User: The target is a flowering-plant phenylalanine--tRNA ligase, possibly just one domain: MLGFLVCMFGLQSLSLQFPQCYKDMSFWISDSFTENNLCEVVRGIAGDLAEEVRLIDNFTDKKGMTSHCYRIAYRSMERSLTNNEINQLQESVRETVQTKLNVVLR

The starting binder is an antibody Fv: VH: QVQLVQSGAEVKKPGASVKVSCKASGYTFTDYSIHWVRQAPGQGLEWMGYILRHLGLASYHQNFKDRVTMTRDTSISTAYMELSRLRSDDTAVYYCARYRIIDGVPSGFDIWGQGTTVTVSS VL: DIVMSQSPSSLSASVGDRVTITCKSSQSLYDSQDNKNKLAWYQQKPGKSPKLLIYWASTLESGVPDRFSGSGSGTDFTLTISSLQPEDFATYYCQQYYGGKTFGQGTKLEIK

Structure prediction before any mutation:
């Protein structure tokens, strides 16, 4: 098991007909950051294409700044997603997380 | 040849709505998001929002969010922007533009439609 | 919104001149995950749609003449035309895509 499960957006599919695609996102968090709000953003953007979000790394630097890295698992139950589709989806999530959750992408 | 072709010019009265279409060709429509940018006469470019095509997700700039609706029809590779409750200061050329991502890294708007002139006058 | 300020608002120059247009953002556009500055430059001729010239602050778009170049990092960016040609008469916009999308107000380049 890689990292800590933060949210699961639906049933883990028993059908493995289409592969999962993982994308990682790292950012410096603020005092107002919550993982619940992160999950709301991911679900709002990705809908049923996002299956789970895991916290796969965190650290606090010498200045007391805390960084988190999250892994998002994407999959369609209807077909394989292309790299371009996943990249567009991930960019949408990154942009929204930055603007709505007051984080700095790293 | 990759291109975005927009619907023709519109003349509207204040309070009406306008719906502009943007038909994509020459590439896989679901691989790229379509953004909408407008330009008032003699003014600069103003980003309005985007739609993530096959996923039906949209994100609107705060200035437009309660008047704009962006949709698409994947079967005909076409995006739409509808702006309601038009005012005279909505007079502008409206562009659709393709947002390019290269290996997960955004690289700006690489293809633009020809623009659709919308004139709002009493 | 990240504010983009261009300078100058307009300028006149002769064919063959070196032209420099600057763009300043209200916050850094450097994305350390991607190791890129999320800034683009566009050219727009009267009655036409914008055309991408430069992305990632300094990367030349395919098919754009190499007399165009971009430089800068963080908050300060520059578009340079090394030897102005008659077809370069246009308005130029910088645009950030680091957080949201915002354009500079434009720089109108006129040939004397």
């Amino acid at each position: 098991m890689l990292g800590f499960l933060v949210c699961m957006f639906g049933l883990q599919s028993l059908s493995l007909q289409f592969p999962q695609c993982y994308k990682d996102m790292s950012f410096w968090i603020s005092d107002s950051f919550t993982e619940n709000n992160l999950c709301e953003v991911v679900r709002g953007i990705a809908g049923d294409l996002a299956e789970e979000v895991r916290l796969i790394d965190n650290f606090t630097d010498k200045k007391g700044m805390t960084s988190h890295c999250y892994r998002i698992a994407y999959r369609s139950m209807e077909r394989s997603l292309t790299n371009n589709e996943i990249n567009q989806l991930q960019e949408s999530v990154r942009e929204t997380v930055q603007t709505k959750l007051n984080v700095v992408l790293r | 040849q990759v291109q975005l072709v927009q619907s023709g010019a519109e003349v509207k009265k204040p309070g009406a709505s306008v719906k502009v279409s943007c038909k994509a060709s020459g590439y896989t429509f679901t691989d790229y998001s379509i953004h909408w940018v407008r330009q008032a006469p003699g003014q600069g470019l103003e980003w309005m929002g985007y739609i993530l095509r096959h996923l039906g997700l949209a994100s609107y700039h705060q200035n437009f969010k309660d008047r704009v609706t962006m949709t698409r029809d994947t079967s005909i590779s076409t995006a739409y922007m509808e702006l309601s409750r038009l005012r005279s200061d909505d007079t502008a050329v409206y562009y659709c533009a393709r947002y390019r991502i290269i290996d997960g890294v955004p690289s700006g708007f690489d293809i633009w439609g020809q623009g659709t002139t919308v004139t709002v006058s009493s | 919104d990240i504010v983009m300020s261009q300078s100058p608002s307009s300028l006149s120059a002769s064919v063959g001149d070196r032209v420099t247009i600057t763009c300043k953002s209200s916050q850094s556009l450097y994305d350390s995950q991607d190791n890129k500055n999320k800034l683009a430059w566009y050219q727009q001729k009267p009655g036409k749609s914008p055309k991408l010239l430069i992305y990632w602050a300094s990367t030349l778009e395919s098919g754009v003449p190499d007399r165009f170049s971009g430089s800068g990092s963080g908050t300060d960016f520059t578009l340079t035309i090394s030897s102005l040609q008659p077809e370069d008469f246009a308005t130029y916009y910088c645009q950030q895509y680091y957080g949201g999308k915002t354009f500079g107000q434009g720089t109108k380049l006129e040939i004397k």

Where do they meet?

Model: Mainly along one target helix. Numbering each chain sequentially, the VH loops surround target Gln88 and Leu89 and reach Ile45, while VL pairs charges with target Arg94 and Glu95. All structures and outcomes here are computed predictions, untested by experiment.

User: VH His54 grazes target Arg79, and VH Leu57 rests on target Ile45. Following VH His54Phe/Leu57Tyr, how does binding compare with the start?

Model: It is predicted to be far better, so this variant becomes the parent, the design on which further substitutions are made. VH Phe54 lies against target Glu85 and Gln88, VH Tyr57 keeps the Ile45 contact, and VH Leu52 gains target Ser92. The larger rings probably bury more surface, though neither can be credited alone.

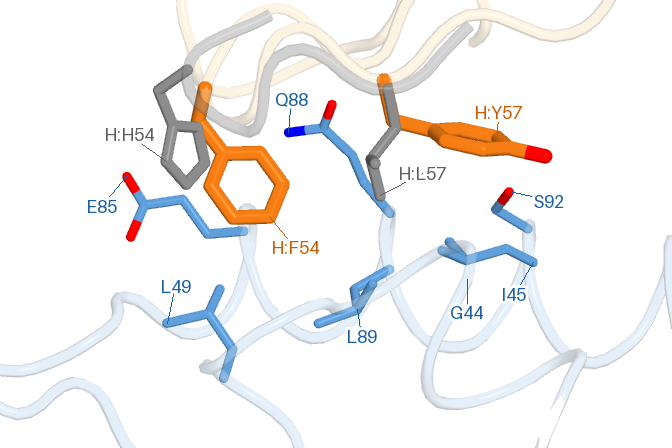
VH His54Phe/Leu57Tyr, with old side chains gray, new ones orange, and target residues, including Ile45, Glu85 and Gln88, blue. The close-ups each come from a single predicted structure, whose polar contacts are dashed; only those that persist from model to model count as bonds in the text.

User: VH Leu52 sits against target Gln88, Leu89 and Ser92. Which way does VH Leu52Glu shift affinity?

Model: Sharply downward, by prediction. No reliable binding arrangement emerges, but burying a carboxylate beside target Leu89 would plausibly strip away its water without offering a compensating charge.

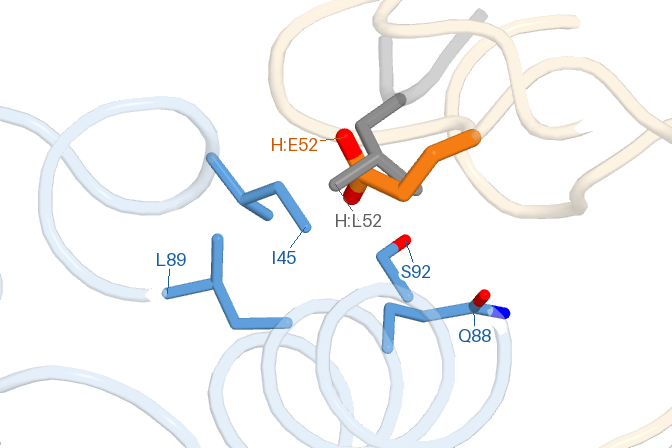
VH Leu52Glu with target Ile45, Gln88, Leu89 and Ser92.

User: VL Gln33 only brushes target Asp24, Met25, Ser26, Arg94 and Arg106. Could VL Gln33Leu cost the binder some grip?

Model: Yes, the predicted grip loosens greatly, and the binder's placement becomes uncertain. Leucine may suit these mostly polar surroundings poorly, though such faint contacts do not explain so large a loss.

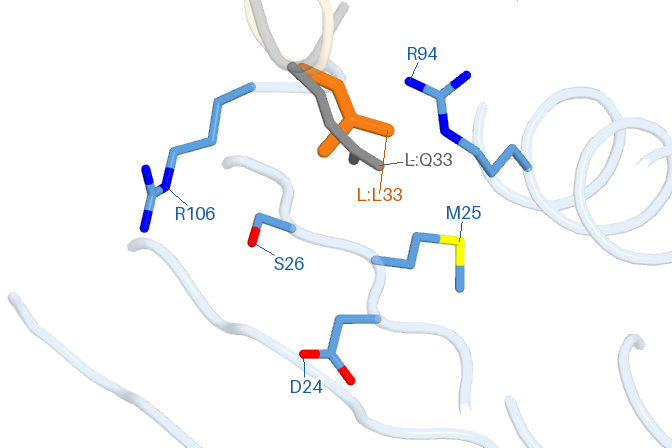
VL Gln33Leu laid onto the parent's pose, with target Asp24, Met25, Ser26, Arg94 and Arg106.

User: VL Asp31 and Lys101 form salt bridges with target Arg94 and Glu95, respectively. Any binding penalty from VL Asp31Trp/Lys101Arg?

Model: Yes, a large predicted penalty, with no dependable pose. Arginine keeps the positive charge, whereas tryptophan replaces an acid with a bulky neutral ring. That makes VL Asp31Trp the likelier cause, although it is not tested alone.

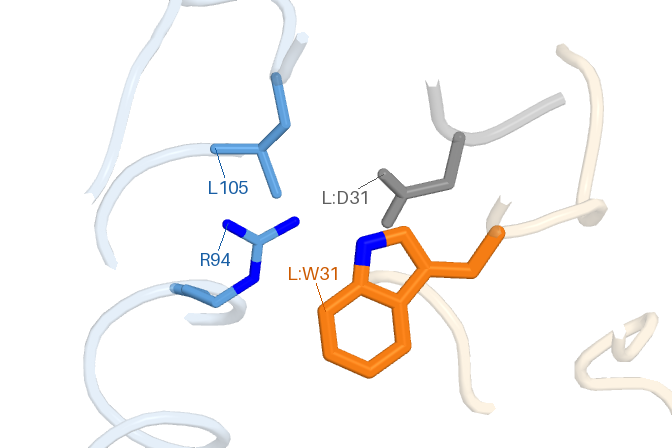
VL Asp31Trp with target Arg94 and Leu105.

User: VH Phe54 contacts target Glu85 and Gln88, and VH Ile101 contacts target Asn87, Gln88 and Glu91. Is binding preserved in VH Phe54Arg/Ile101Gln?

Model: No, predicted binding is greatly reduced, and the new contacts cannot be assigned with confidence. Two nonpolar side chains flanking target Gln88 become flexible and polar, probably weakening the fit against the helix. Their separate shares are unknown.

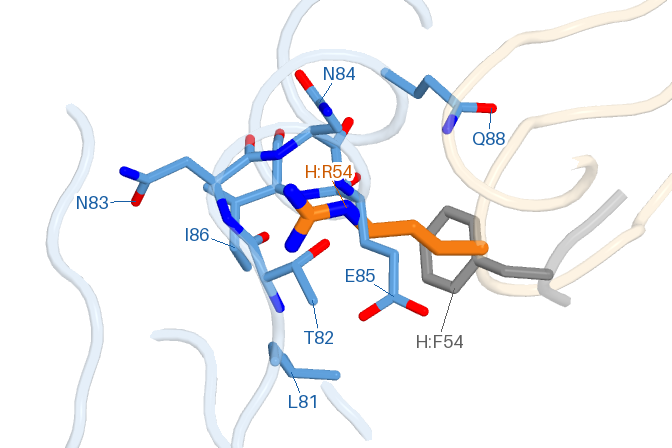
VH Phe54Arg laid onto the parent's pose, with target residues including Asn84, Glu85 and Gln88.

User: VH Tyr57 leans on target Ile45. Does VH Tyr57Ser compromise binding relative to the parent?

Model: Yes, it is expected to. Serine scarcely reaches target Ile45, and VH Leu52 loses its packing against target Leu89. Covering this hydrophobic patch seems to take a larger side chain.

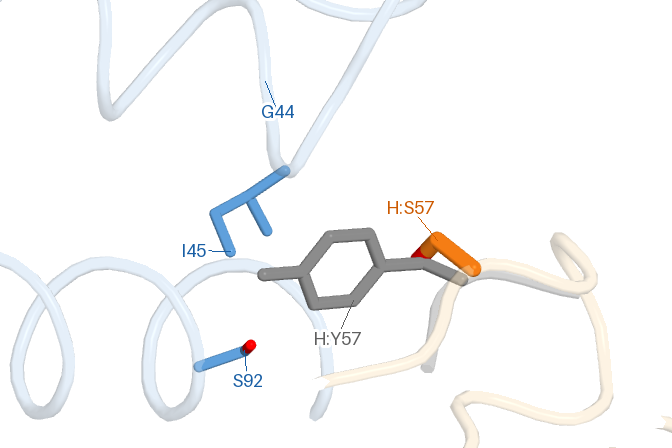
VH Tyr57Ser with target Gly44, Ile45 and Ser92.

User: VL Tyr98 meets target Gln98 through packing and a backbone hydrogen bond, while VL Gly99 skims target Glu95, Gln98 and Thr99. How does VL Tyr98Arg/Gly99Lys compare with the parent?

Model: It is predicted to bind comparably, so the parent stays. VL Arg98 hydrogen-bonds to the backbone of target Leu105, VL Lys99 lies against target Gln98, and VL Gln33 bonds to target Arg94. However, VL Asp34 loses its salt bridge to that arginine, and VL Ser32 its packing against target Arg106. Gains and losses may cancel.

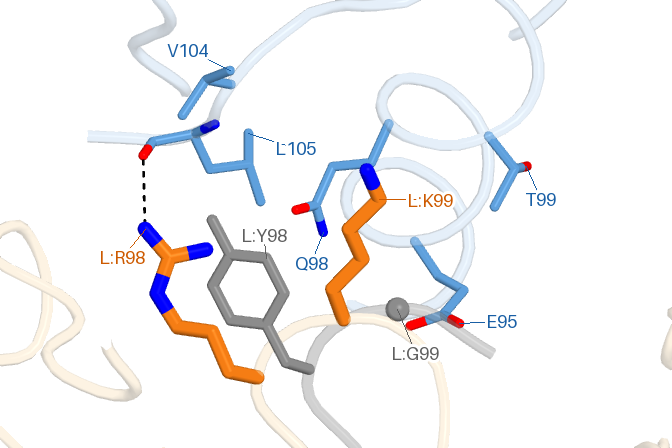
VL Tyr98Arg/Gly99Lys with target Glu95, Gln98, Thr99, Val104 and Leu105.

User: VH Pro106 rests against target Glu91. In which direction does VH Pro106Lys move affinity?

Model: Downward; computed affinity drops steeply, and no trustworthy pose remains. Although lysine could in principle pair with the glutamate, proline's compact, rigid ring may be needed to shape CDR-H3.

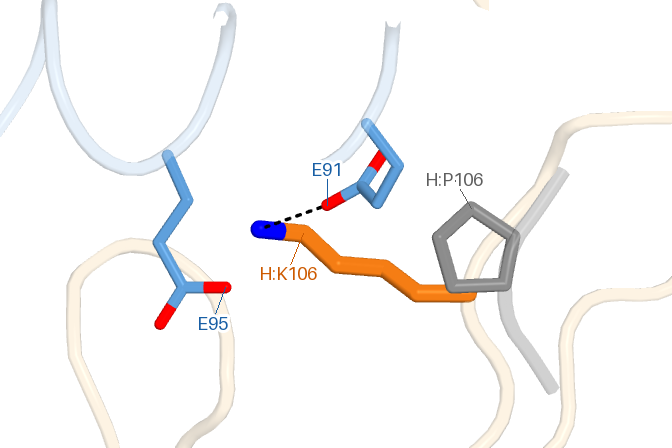
VH Pro106Lys with target Glu91 and Glu95.

User: VH Leu55 touches target Leu49. Could VH Leu55Glu cost some grip?

Model: Yes, the modelled grip loosens. The glutamate sits near target Asp48, hydrogen bonds around target Gln88 rearrange, and VH Phe54 loses its packing there. Trading a hydrophobic contact for repulsion between acids is the likely cause.

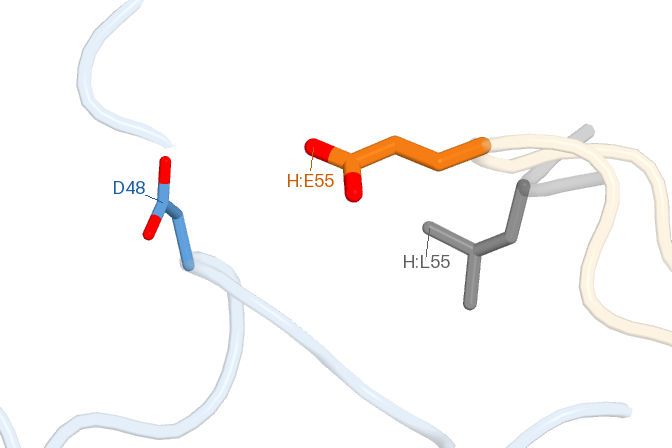
VH Leu55Glu with target Asp48, the parent laid onto the variant's pose.

User: VH Tyr57 covers target Ile45, and VL Tyr98 engages target Gln98. Any penalty from VH Tyr57Arg/VL Tyr98Phe?

Model: Yes, a heavy one is predicted, and the binder shifts. VH Arg57 still contacts target Ile45 and hydrogen-bonds to the backbone there and at Gly44. VL Phe98 moves onto target Arg94, Leu105 and Arg106. Despite further new bonds, VH Ile101 leaves target Glu91, VL Ser32 leaves target Arg106, and the VL Asp34 salt bridge breaks. The shifted arrangement presumably fits less well, but neither substitution can be singled out.

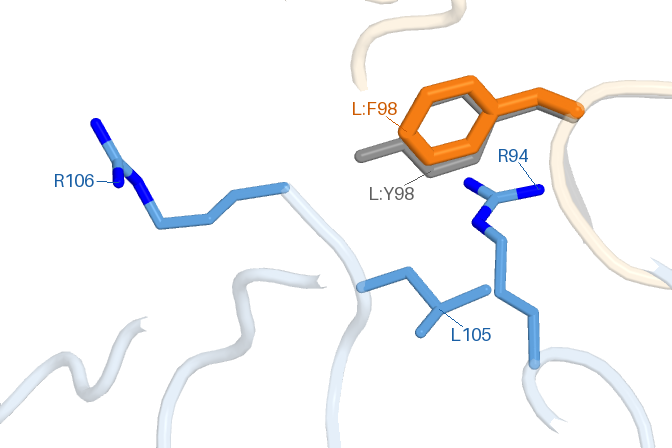
VL Tyr98Phe with target Arg94, Leu105 and Arg106, the parent laid onto the variant's pose.

User: VH Tyr32 hardly reaches target Gln88. Is binding preserved in VH Tyr32Leu?

Model: Yes, essentially preserved in the prediction, and the parent is kept. Leucine is just as peripheral, suggesting that the ring adds little. VL Tyr98 loses its backbone hydrogen bond to target Gln98 without evident cost.

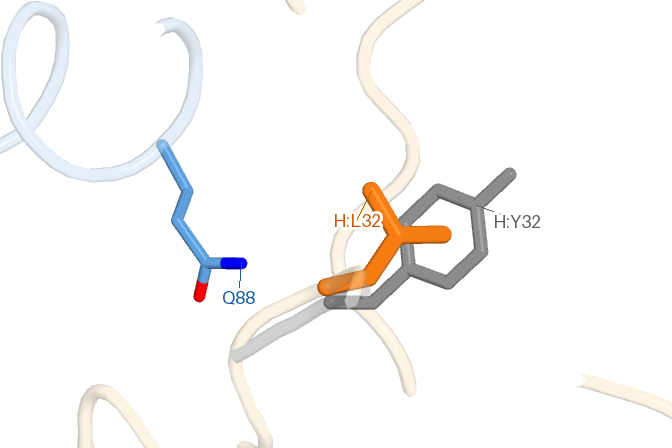
VH Tyr32Leu with target Gln88.

User: VH Thr30 makes a backbone hydrogen bond to target Gln88. Does VH Thr30Gly compromise binding?

Model: No, it is a predicted improvement and becomes the parent. The bond needs no side chain and persists. The unchanged contacts do not explain the gain, though glycine may let the loop settle with less strain.

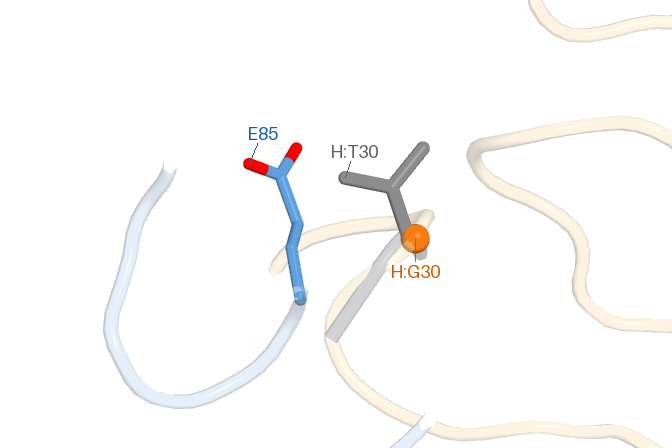
VH Thr30Gly with target Glu85.

User: VH Arg53 makes only glancing contact with target Gln88. Following VH Arg53Pro, how does binding compare?

Model: The variant is predicted to bind better and takes over as parent. Proline itself hardly touches the target, but neighbouring VH Phe54 now also reaches target Leu49 and Leu89. Proline may hold CDR-H2 in a shape that seats this ring, outweighing the backbone hydrogen bonds lost from VH Ser33 and VL Tyr98.

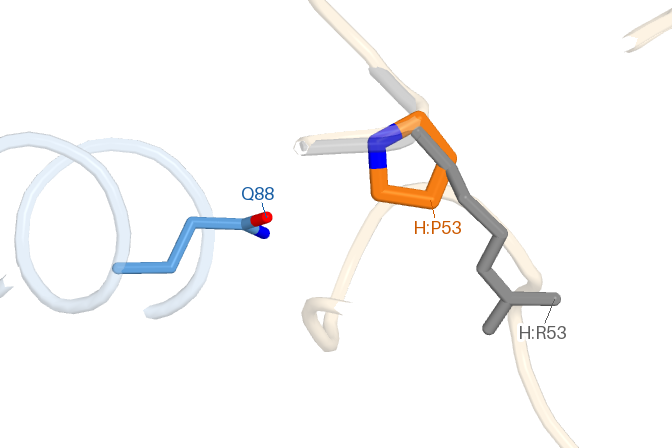
VH Arg53Pro with target Gln88.

User: VL Gly99 lightly touches target Glu95, Gln98 and Thr99. Which way does VL Gly99Lys alone shift affinity?

Model: Neither way; computed affinity is about unchanged, so glycine stays. Lysine settles against target Gln98 and Thr99 while VL Tyr98 loses its packing against that glutamine, apparently an even exchange.

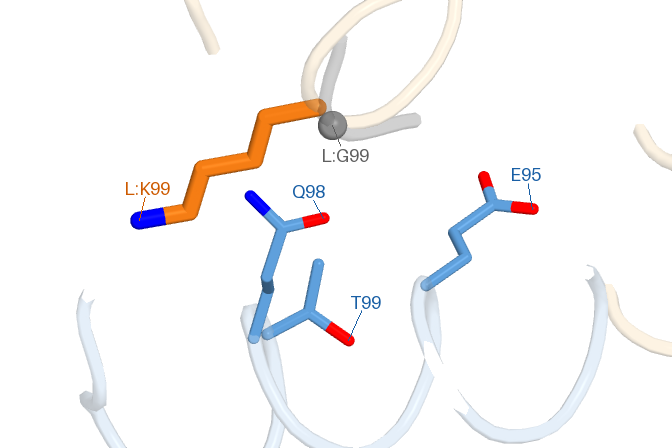
VL Gly99Lys with target Glu95, Gln98 and Thr99.

User: VH Tyr32 still just grazes target Gln88. Could VH Tyr32His loosen the grip?

Model: No, the predicted grip stays much as before, and the parent stands. Histidine also makes little contact, consistent with a tolerant position. VH Leu52 and Phe54 each shed a contact, and VL Gln33 loses a backbone hydrogen bond to target Arg106, with no clear effect.

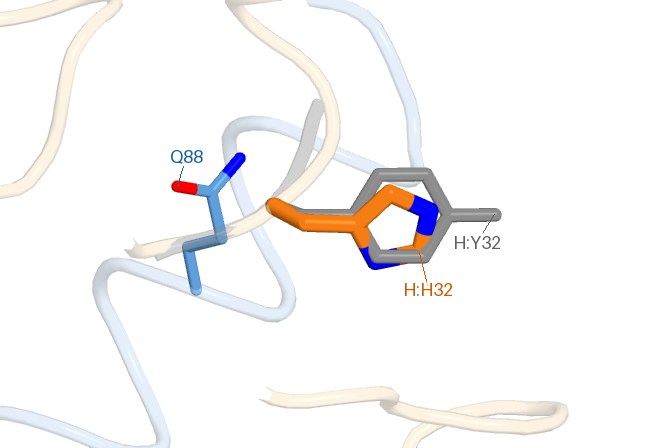
VH Tyr32His with target Gln88.

User: VH Leu55 lies against target Leu49, and VL Asp34 pairs with target Arg94. Any penalty from VH Leu55Ile/VL Asp34Tyr?

Model: None is predicted, and no bonus either, so neither is carried forward. Both new side chains touch the target only lightly. Among other rearrangements, VL Gln33 gains a hydrogen bond to target Arg94, VH Ser33 to target Gln88, and VH Tyr99 to target Glu91, perhaps offsetting the lost packing and salt bridge.

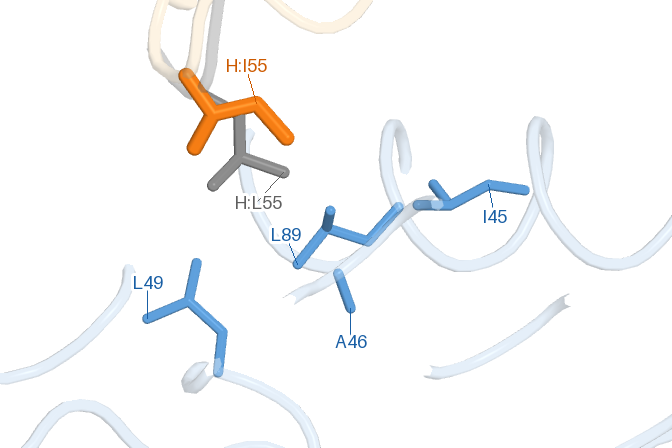
VH Leu55Ile with target Ile45, Ala46, Leu49 and Leu89.

User: VH Tyr99 just brushes target Glu91. Is binding preserved in VH Tyr99His?

Model: Yes, modelled binding is essentially preserved, and the parent remains. Histidine makes no lasting target contact, but the tyrosine probably has little to lose.

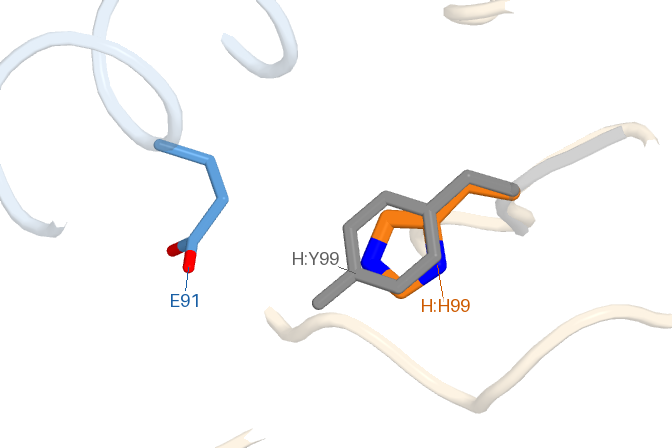
VH Tyr99His with target Glu91.

User: Which design comes out best overall?

Model: The one carrying VH Thr30Gly/Arg53Pro/His54Phe/Leu57Tyr, with VL unchanged. It is predicted to bind far better than the start, through a confidently modelled interface.

Its sequence is: VH: QVQLVQSGAEVKKPGASVKVSCKASGYTFGDYSIHWVRQAPGQGLEWMGYILPFLGYASYHQNFKDRVTMTRDTSISTAYMELSRLRSDDTAVYYCARYRIIDGVPSGFDIWGQGTTVTVSS VL: DIVMSQSPSSLSASVGDRVTITCKSSQSLYDSQDNKNKLAWYQQKPGKSPKLLIYWASTLESGVPDRFSGSGSGTDFTLTISSLQPEDFATYYCQQYYGGKTFGQGTKLEIK

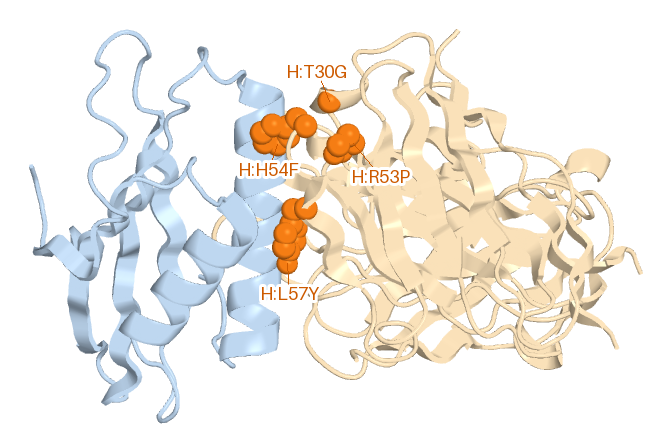
The whole final complex, with the target pale blue, the binder pale orange, and side chains that differ from the start as orange spheres.

User: What does this target want from a binder?

Model: The predictions favor a hydrophobic CDR-H2 face, with VH Leu52, Phe54, Leu55 and Tyr57 covering target Ile45, Leu49, Gln88 and Leu89. VH Ile101 and Pro106 extend that packing to target Glu91. Glycine at VH 30 and proline at VH 53 help, probably through loop shape.

On the VL side they favor polar residues: VL Asp31 opposite target Arg94, VL Lys101 opposite target Glu95, and VL Gln33 beside target Arg106, although the two salt bridges are never tested separately. VH 32 and 99 and VL 99 tolerate the substitutions tried, as does VL 34 in a paired change.

They argue against acids at VH 52 or 55, a small residue at VH 57, lysine at VH 106, leucine at VL 33, and making VH 54 and 101 polar together.